The target was holo-[acyl-carrier-protein] synthase from Treponema, with the sequence: MVLGIGVDIVKVQRFNSWIQNRKLVERFFSAEEVKILDSKVGVAQSLAARFAAKEAFGKALGTGIRNFELKEVEVKKDSLGKPFLQVSGAAKKLCETVGVEKIHLSISHEKEYAVAFIVLETA

The starting antibody Fv, numbered sequentially along each chain, was: VH: EVQLQQSGAELVKPGASVKLSCTASGFTSINSLIHWVKQRPEQGLEWIGRIDLNDGDIKYDPKFQGKATITADTSSNAAYLQLSSLTSEDTAVYFCARAGSGGFYWGQGTLVTVSS VL: DIVLTQSPASLAVSLGQRATISCRASESVDLGRFKALHWYQQKPGQPPKLLIYRASNLASGIPTRFSGSGSRTDFTLTINPVEADDVATYYCQQQRGFPLAFGGGTKLEIK

Here is the predicted structure of the unmutated complex.
Amino acid sequence: MVLGIGVDIVKVQRFNSWIQNRKLVERFFSAEEVKILDSKVGVAQSLAARFAAKEAFGKALGTGIRNFELKEVEVKKDSLGKPFLQVSGAAKKLCETVGVEKIHLSISHEKEYAVAFIVLETA
Amino acid sequence: EVQLQQSGAELVKPGASVKLSCTASGFTSINSLIHWVKQRPEQGLEWIGRIDLNDGDIKYDPKFQGKATITADTSSNAAYLQLSSLTSEDTAVYFCARAGSGGFYWGQGTLVTVSS
Amino acid sequence: DIVLTQSPASLAVSLGQRATISCRASESVDLGRFKALHWYQQKPGQPPKLLIYRASNLASGIPTRFSGSGSRTDFTLTINPVEADDVATYYCQQQRGFPLAFGGGTKLEIK
Repeated sequence: MVLGIGVDIVKVQRFNSWIQNRKLVERFFSAEEVKILDSKVGVAQSLAARFAAKEAFGKALGTGIRNFELKEVEVKKDSLGKPFLQVSGAAKKLCETVGVEKIHLSISHEKEYAVAFIVLETA
Repeated sequence: EVQLQQSGAELVKPGASVKLSCTASGFTSINSLIHWVKQRPEQGLEWIGRIDLNDGDIKYDPKFQGKATITADTSSNAAYLQLSSLTSEDTAVYFCARAGSGGFYWGQGTLVTVSS
Repeated sequence: DIVLTQSPASLAVSLGQRATISCRASESVDLGRFKALHWYQQKPGQPPKLLIYRASNLASGIPTRFSGSGSRTDFTLTINPVEADDVATYYCQQQRGFPLAFGGGTKLEIK
């Protein structure tokens, strides 16, 4: 059963200034995700896509970001390169409280925009 | 469907320790939290704490700190509740539980009897 | 800590009548659009069984004569009509904040 859905669209250019501000990235991205800053290609686009996914997750829950930090919502890739979310800390507690059993993520991006779509499933 | 299997009843002496187990099956990648709840005979339910089987994160009700120790074995999807320095107040059924649709799904419970 | 106060502690109801059980929280258990309050039925010798989750949602396999309502601090479980199988103790539970907490329980009996 669908518990909630969320969508977010983000301009890639918003993250051009973030590349040079590691402290800012560390506020919203997990330690594993921060390693994107060490890449020389597509950094702003990758940050934008992941940020959109984190925001869409919060919208899908409908509990507000105040109850967890965005870095607790990590975008990972499976063996086929498909992005998925892994939650920890307060975000995981919220998922338990509201009964989230599966998180579906889809990301689309172009040069100027990234969009993320989240579907939360319960039993 | 998530299913929880608890270890069998225990009869123990005052001052001893006991370790109870709870094995979970039917996990999803998100649903990895196991809770422990105490119920004394003819009494209500008391939340002891919970553990995340993925990363070992633990929360306790402060009144059980020093009495209860919650651990996990991620390779076997098992959580453990150790009770130390047992007294008659520790005689109870101990449940493990997981959240499903936002409420708890419970194991069958393990009776611990502390008797001299 | 969030304290849950159930009332009454015990309740005797005739078959076919309505039973109403109250649960009051010391602070709001609302979590945005979600109400982190659940109801359980427990019969002697059995684990608790989920009846109502998130204040008003009927758990799978639970008869529609059970219903829940409320928000923030005041919640109600209603059984209408009461049947013989409903003899049990009923608990509310909050999942909003640590430590998680249960109400003191309400024993339901048939008159």

All structures and binding effects are model predictions, and experiments might show otherwise.

When VL Phe34→Ile was introduced, the predicted complex was far weaker, and no reliable pose emerged. In the starting design, which was the first template, this CDR-L1 ring lay against target Thr63 and Val98. The shorter, branched isoleucine probably could not span both.

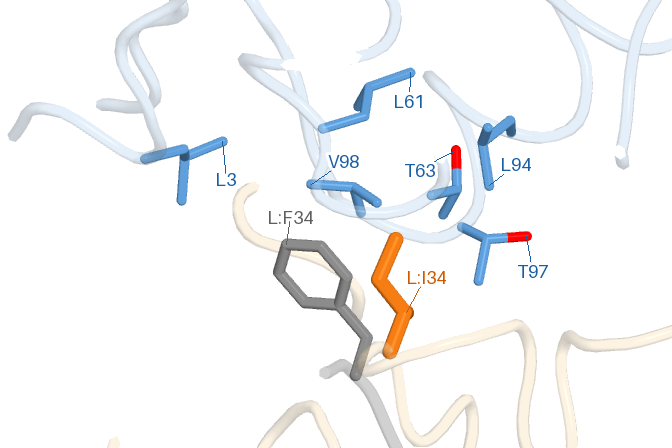
VL Phe34→Ile near target Thr63 and Val98, with the old side chain gray, the new one orange and target residues blue. Here and below, any dashes link polar atoms that lie close in one sampled model; only those that persist from model to model count as bonds in the text.

The VH His35→Gln mutant was predicted to be a severely impaired binder and could not be placed with confidence. His35, in CDR-H1, had packed against and hydrogen-bonded to Glu96 in the target's Lys92–Val98 helix. Glutamine can also donate hydrogen bonds, so the ring's fixed geometry may have mattered.

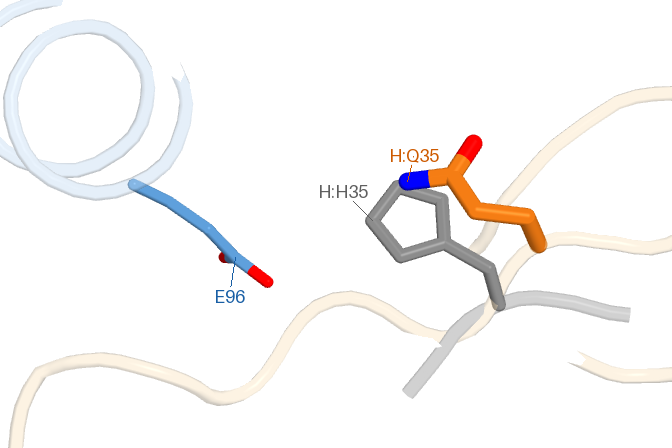
VH His35→Gln beside target Glu96.

VL Arg33→Ile seemed to hurt modelled binding badly, leaving the pose uncertain. This CDR-L1 arginine had hydrogen-bonded to the backbone of target Leu3, Ala60 and Leu61, which a hydrocarbon side chain cannot do.

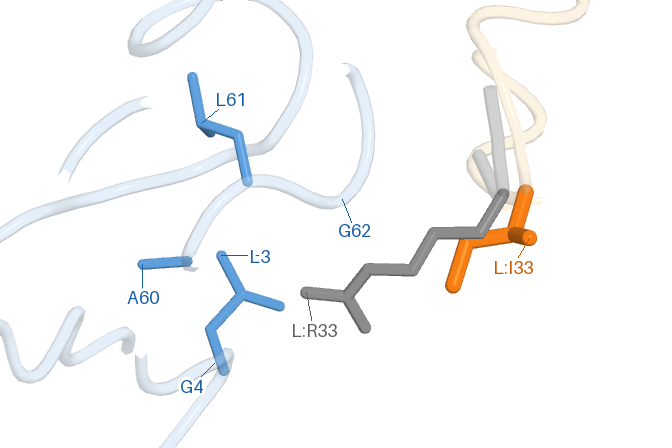
VL Arg33→Ile near target Leu3, Ala60 and Leu61.

Set against the template, VL Arg33→Ala was far inferior in predicted binding and gave no dependable pose. Since alanine is too small to crowd the site, loss of arginine's backbone bonds was a likelier cause than a clash.

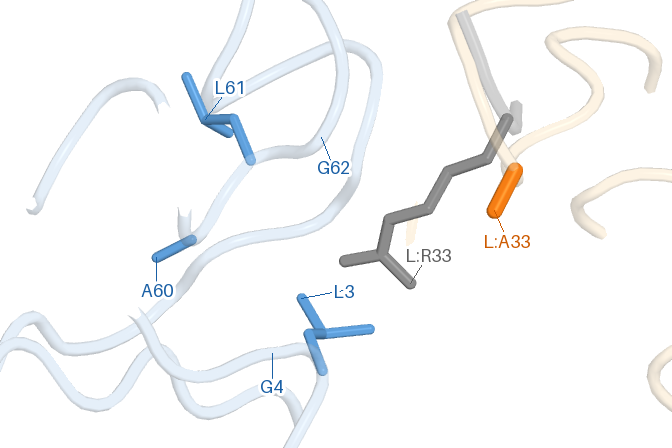
VL Arg33→Ala with target Leu3, Ala60 and Leu61.

With VH Ile30→Phe + VL Phe34→Ala, predicted recognition deteriorated sharply, and no pose was trustworthy. Ile30, in CDR-H1, had rested on target Val100, Lys102 and Ile103, where a ring may have fitted poorly, while alanine removed the ring that met Thr63 and Val98. The two effects could not be separated.

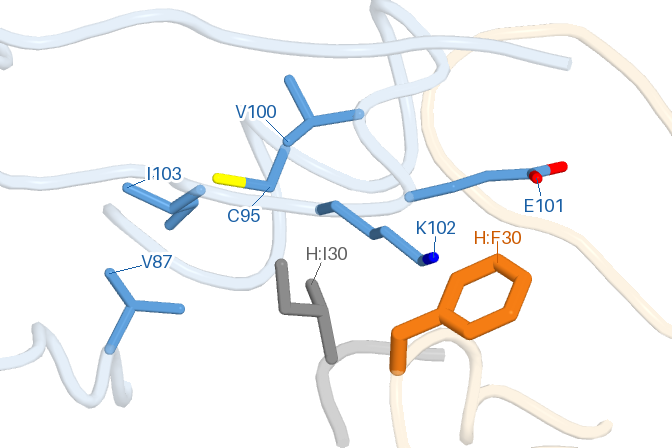
VH Ile30→Phe, laid onto the template's pose, near target Val100, Lys102 and Ile103.

When VL Leu31→Arg was introduced, the modelled complex was much weaker and its arrangement unresolved. This CDR-L1 leucine had packed against Leu94 and Thr97 of the target helix, a largely nonpolar patch that probably tolerated a long, charged group poorly.

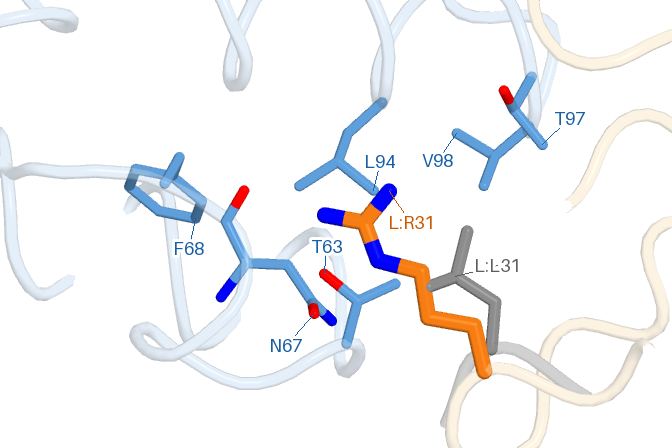
VL Leu31→Arg, laid onto the template's pose, near target Leu94 and Thr97.

The VL Arg33→Gln mutant was judged a heavily impaired binder in the prediction, again without a credible pose. Though polar, glutamine is shorter than arginine and uncharged, and presumably could not reproduce the bonds to the target backbone at Leu3, Ala60 and Leu61.

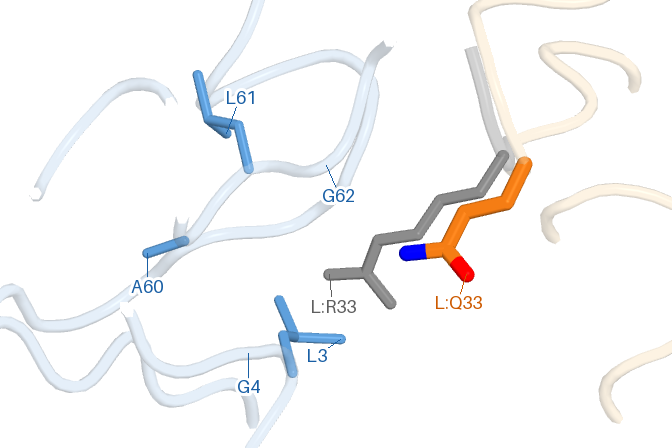
VL Arg33→Gln near target Leu3, Ala60 and Leu61.

VL Gly32→Thr appeared to harm predicted binding greatly, and the Fv could not be positioned reliably. Gly32 had only grazed target Gly62 and Thr63, so lost contacts did not explain this. A β-branched residue may have distorted CDR-L1 between its contacting residues.

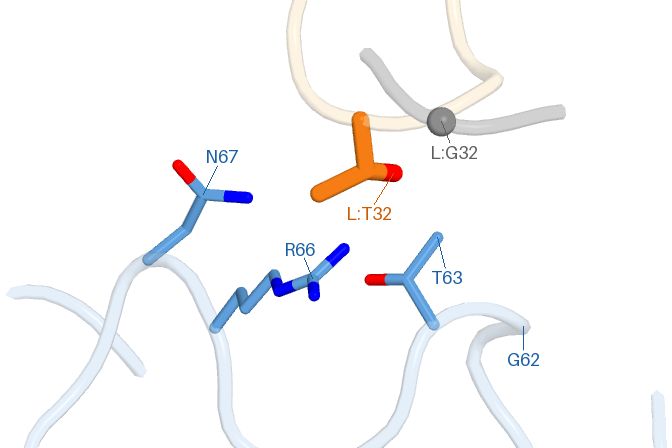
VL Gly32→Thr beside target Gly62 and Thr63.

Compared with the template, VH Leu33→Tyr was far superior in predicted binding. At this CDR-H1 position, leucine had packed on target Glu96 alone, whereas tyrosine covered Lys92 as well, although VH Asp52 stopped packing on that lysine. The broad ring probably suited the aliphatic stems of these two charged helix residues. This mutant became the template.

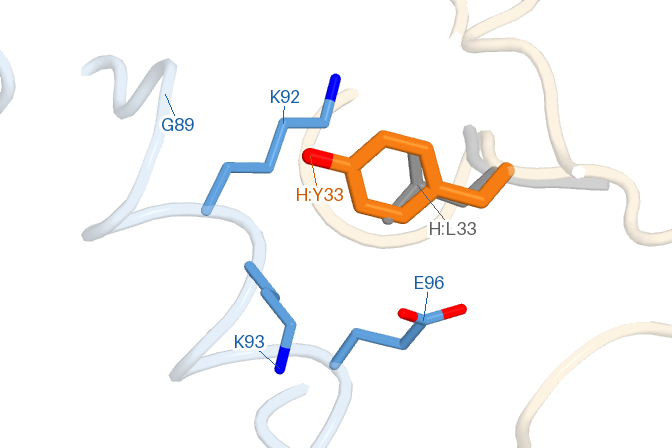
VH Leu33→Tyr with target Lys92 and Glu96.

With VH Ser29→Gln + VH His35→Arg, predicted recognition fell steeply. The pose shifted, and in CDR-H1 Gln29 lost serine's backbone hydrogen bond to target Lys92, while Arg35 paired with Glu101 instead of bonding to Glu96. VH Arg50 gained a salt bridge to Glu96, as did VH Asp55 and Asp57 to Lys92. However, VH Ile30 left Lys102 and Ile103, and VH Ser32 lost its bond to Lys92. The new charge pairs apparently did not compensate for the original fit, though neither replacement could be blamed alone.

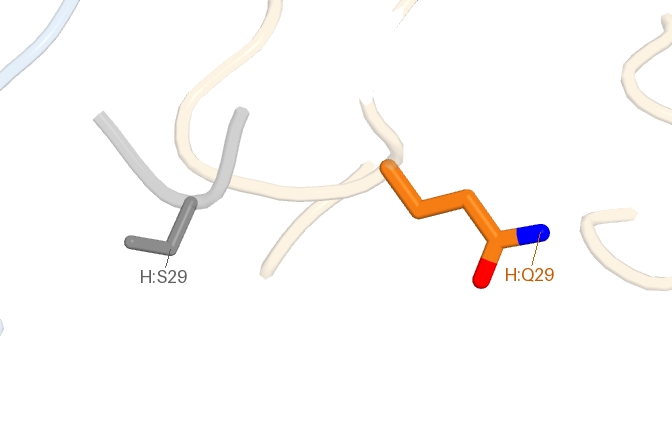
VH Ser29→Gln, with the old binder laid onto the new pose and no target residue close enough to draw.

When VL Gln95→Met was introduced, the predicted complex was tighter. In CDR-L3, glutamine had packed on target Thr97 and made a backbone hydrogen bond to Lys93. Methionine kept that bond, added one from its backbone to Thr97 and packed on Glu96. Elsewhere, VH Ser101 gained a hydrogen bond to target Thr122, and VH Ile30 lost contact with Lys102. A flexible, nonpolar side chain may have seated the loop better against the helix. The replacement was carried into the template.

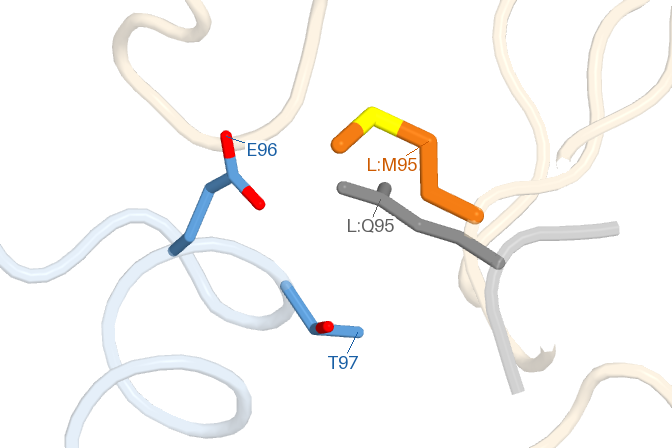
VL Gln95→Met beside target Glu96 and Thr97.

The VL Gly32→Phe mutant was predicted to be a roughly equivalent binder. Where glycine had scarcely reached target Thr63, the ring packed on Thr63 and Asn67, but VL Leu31 and Phe34 both lost Thr63. The gains and losses apparently cancelled, and bulk alone was evidently tolerable here. The template kept glycine.

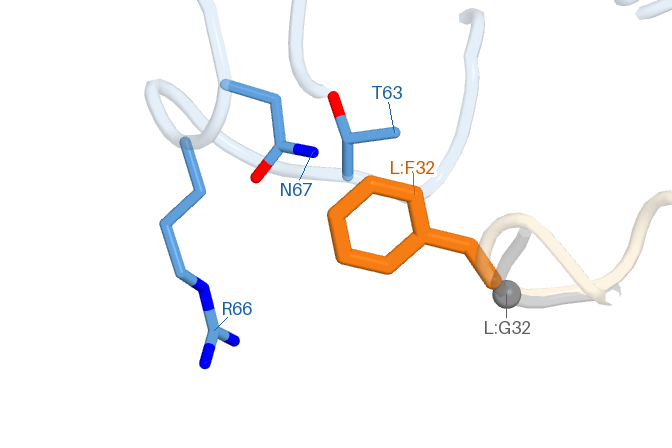
VL Gly32→Phe near target Thr63 and Asn67.

VH Thr28→Asp + VH Asn31→Leu seemed to help modelled binding. Thr28 had only brushed target Glu101, whereas Asp28 formed a salt bridge with Lys102. Leu31 exchanged asparagine's hydrogen bond to Glu101 for packing on Cys95 and Glu96. Nearby in CDR-H1, Ser29 and the backbone of Ile30 gained hydrogen bonds to the backbone of target Glu101, and Tyr33 gained one to that of Lys93. The loop appeared to fit helix and strand more closely, although neither replacement was tested alone. Both entered the template.

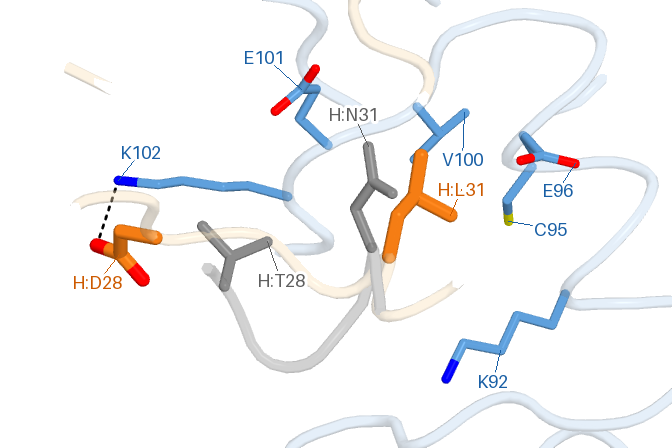
VH Thr28→Asp + VH Asn31→Leu near target Cys95, Glu96, Glu101 and Lys102.

Measured against this template in the prediction, VL Gly32→Pro was a far inferior binder, with no convincing pose. Glycine's slight contact with target Thr63 could hardly account for this. Proline, like threonine, restricts the backbone more than phenylalanine does, suggesting that CDR-L1 needed conformational freedom here.

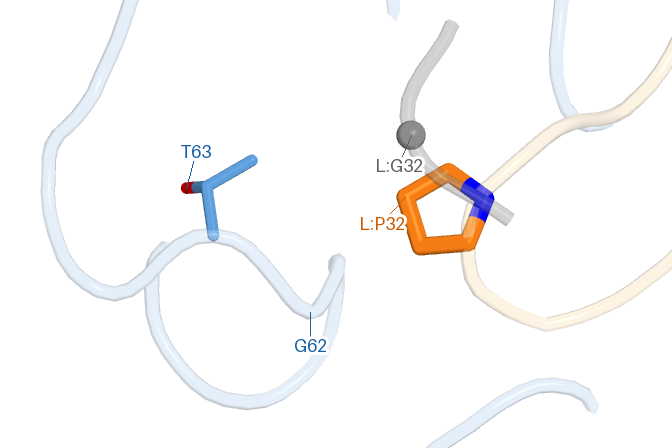
VL Gly32→Pro beside target Gly62 and Thr63.

With VH Ile30→Leu + VH Leu31→Phe, predicted recognition worsened greatly. Leu30 kept packing on target Glu101 and Ile103 and added Val100 and Lys102, but lost Cys95 and the backbone-to-backbone bond with Glu101. Phe31 lay on Glu101 instead of Cys95 and Glu96. VH Ser29 and Tyr33 also lost their bonds to the target backbone. Together, the new shapes probably unseated CDR-H1, even though both side chains remained hydrophobic.

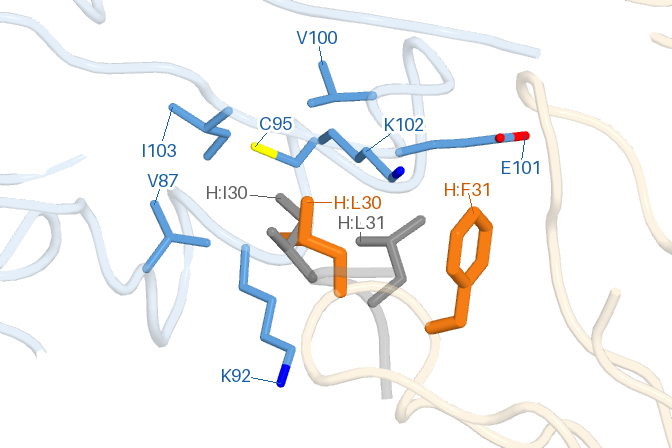
VH Ile30→Leu + VH Leu31→Phe near target Cys95, Glu101 and Ile103.

When VH Asp28→Val + VL Phe34→Met was introduced, the predicted complex was weaker. Valine gave up the salt bridge to target Lys102, and methionine kept Val98 but lost Thr63. VH Leu31 gained packing on Val100, but VH Tyr33 lost its bond to Lys93, VH Ser101 its backbone bond to Glu101, and VL Leu31 its contact with Thr97. Either replacement could have contributed, and the template was retained.

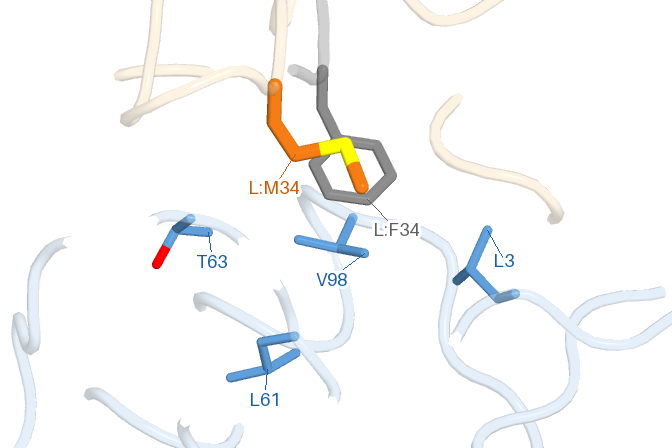
VL Phe34→Met near target Thr63 and Val98.

The best design carried VH Thr28→Asp + VH Asn31→Leu + VH Leu33→Tyr + VL Gln95→Met. It had a confidently modelled interface and was predicted to bind far better than the starting Fv. Its sequence was: VH: EVQLQQSGAELVKPGASVKLSCTASGFDSILSYIHWVKQRPEQGLEWIGRIDLNDGDIKYDPKFQGKATITADTSSNAAYLQLSSLTSEDTAVYFCARAGSGGFYWGQGTLVTVSS VL: DIVLTQSPASLAVSLGQRATISCRASESVDLGRFKALHWYQQKPGQPPKLLIYRASNLASGIPTRFSGSGSRTDFTLTINPVEADDVATYYCQQMRGFPLAFGGGTKLEIK

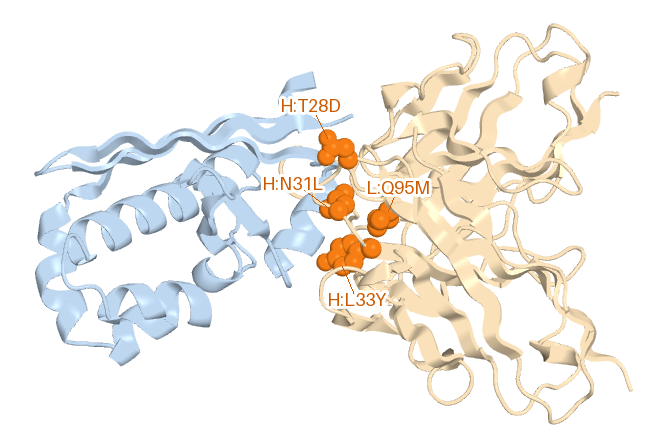
The final complex, with the target pale blue, the binder pale orange and side chains that differ from the start as orange spheres.

Overall, the predictions favored a binder that gripped the target's Lys92–Val98 helix with both chains. In VH, this meant an aromatic Tyr33 across Lys92 and Glu96, His35 bonded to Glu96, and polar Ser32 and acidic Asp52 facing Lys92. In VL, it meant nonpolar Leu31 on Leu94 and Thr97 and flexible Met95 on Glu96, with Arg54 and Phe98 meeting target Val98 and Lys93, respectively.

On one side of the helix, the predictions favored aliphatic VH Ile30 and Leu31 around target Cys95, an acidic VH Asp28 opposite Lys102, and hydrogen bonds to the backbone of Glu101, although these positions were only varied in pairs. On the other side, they favored the long, multiple hydrogen-bond donor VL Arg33 against exposed target backbone, and the ring of VL Phe34 bridging Thr63 and Val98. They disfavored replacing VL Arg33, VL Phe34 or VH His35, placing a positive charge at VL 31, constraining VL 32 with threonine or proline, and trading the close fit of CDR-H1 for extra bulk or additional salt bridges.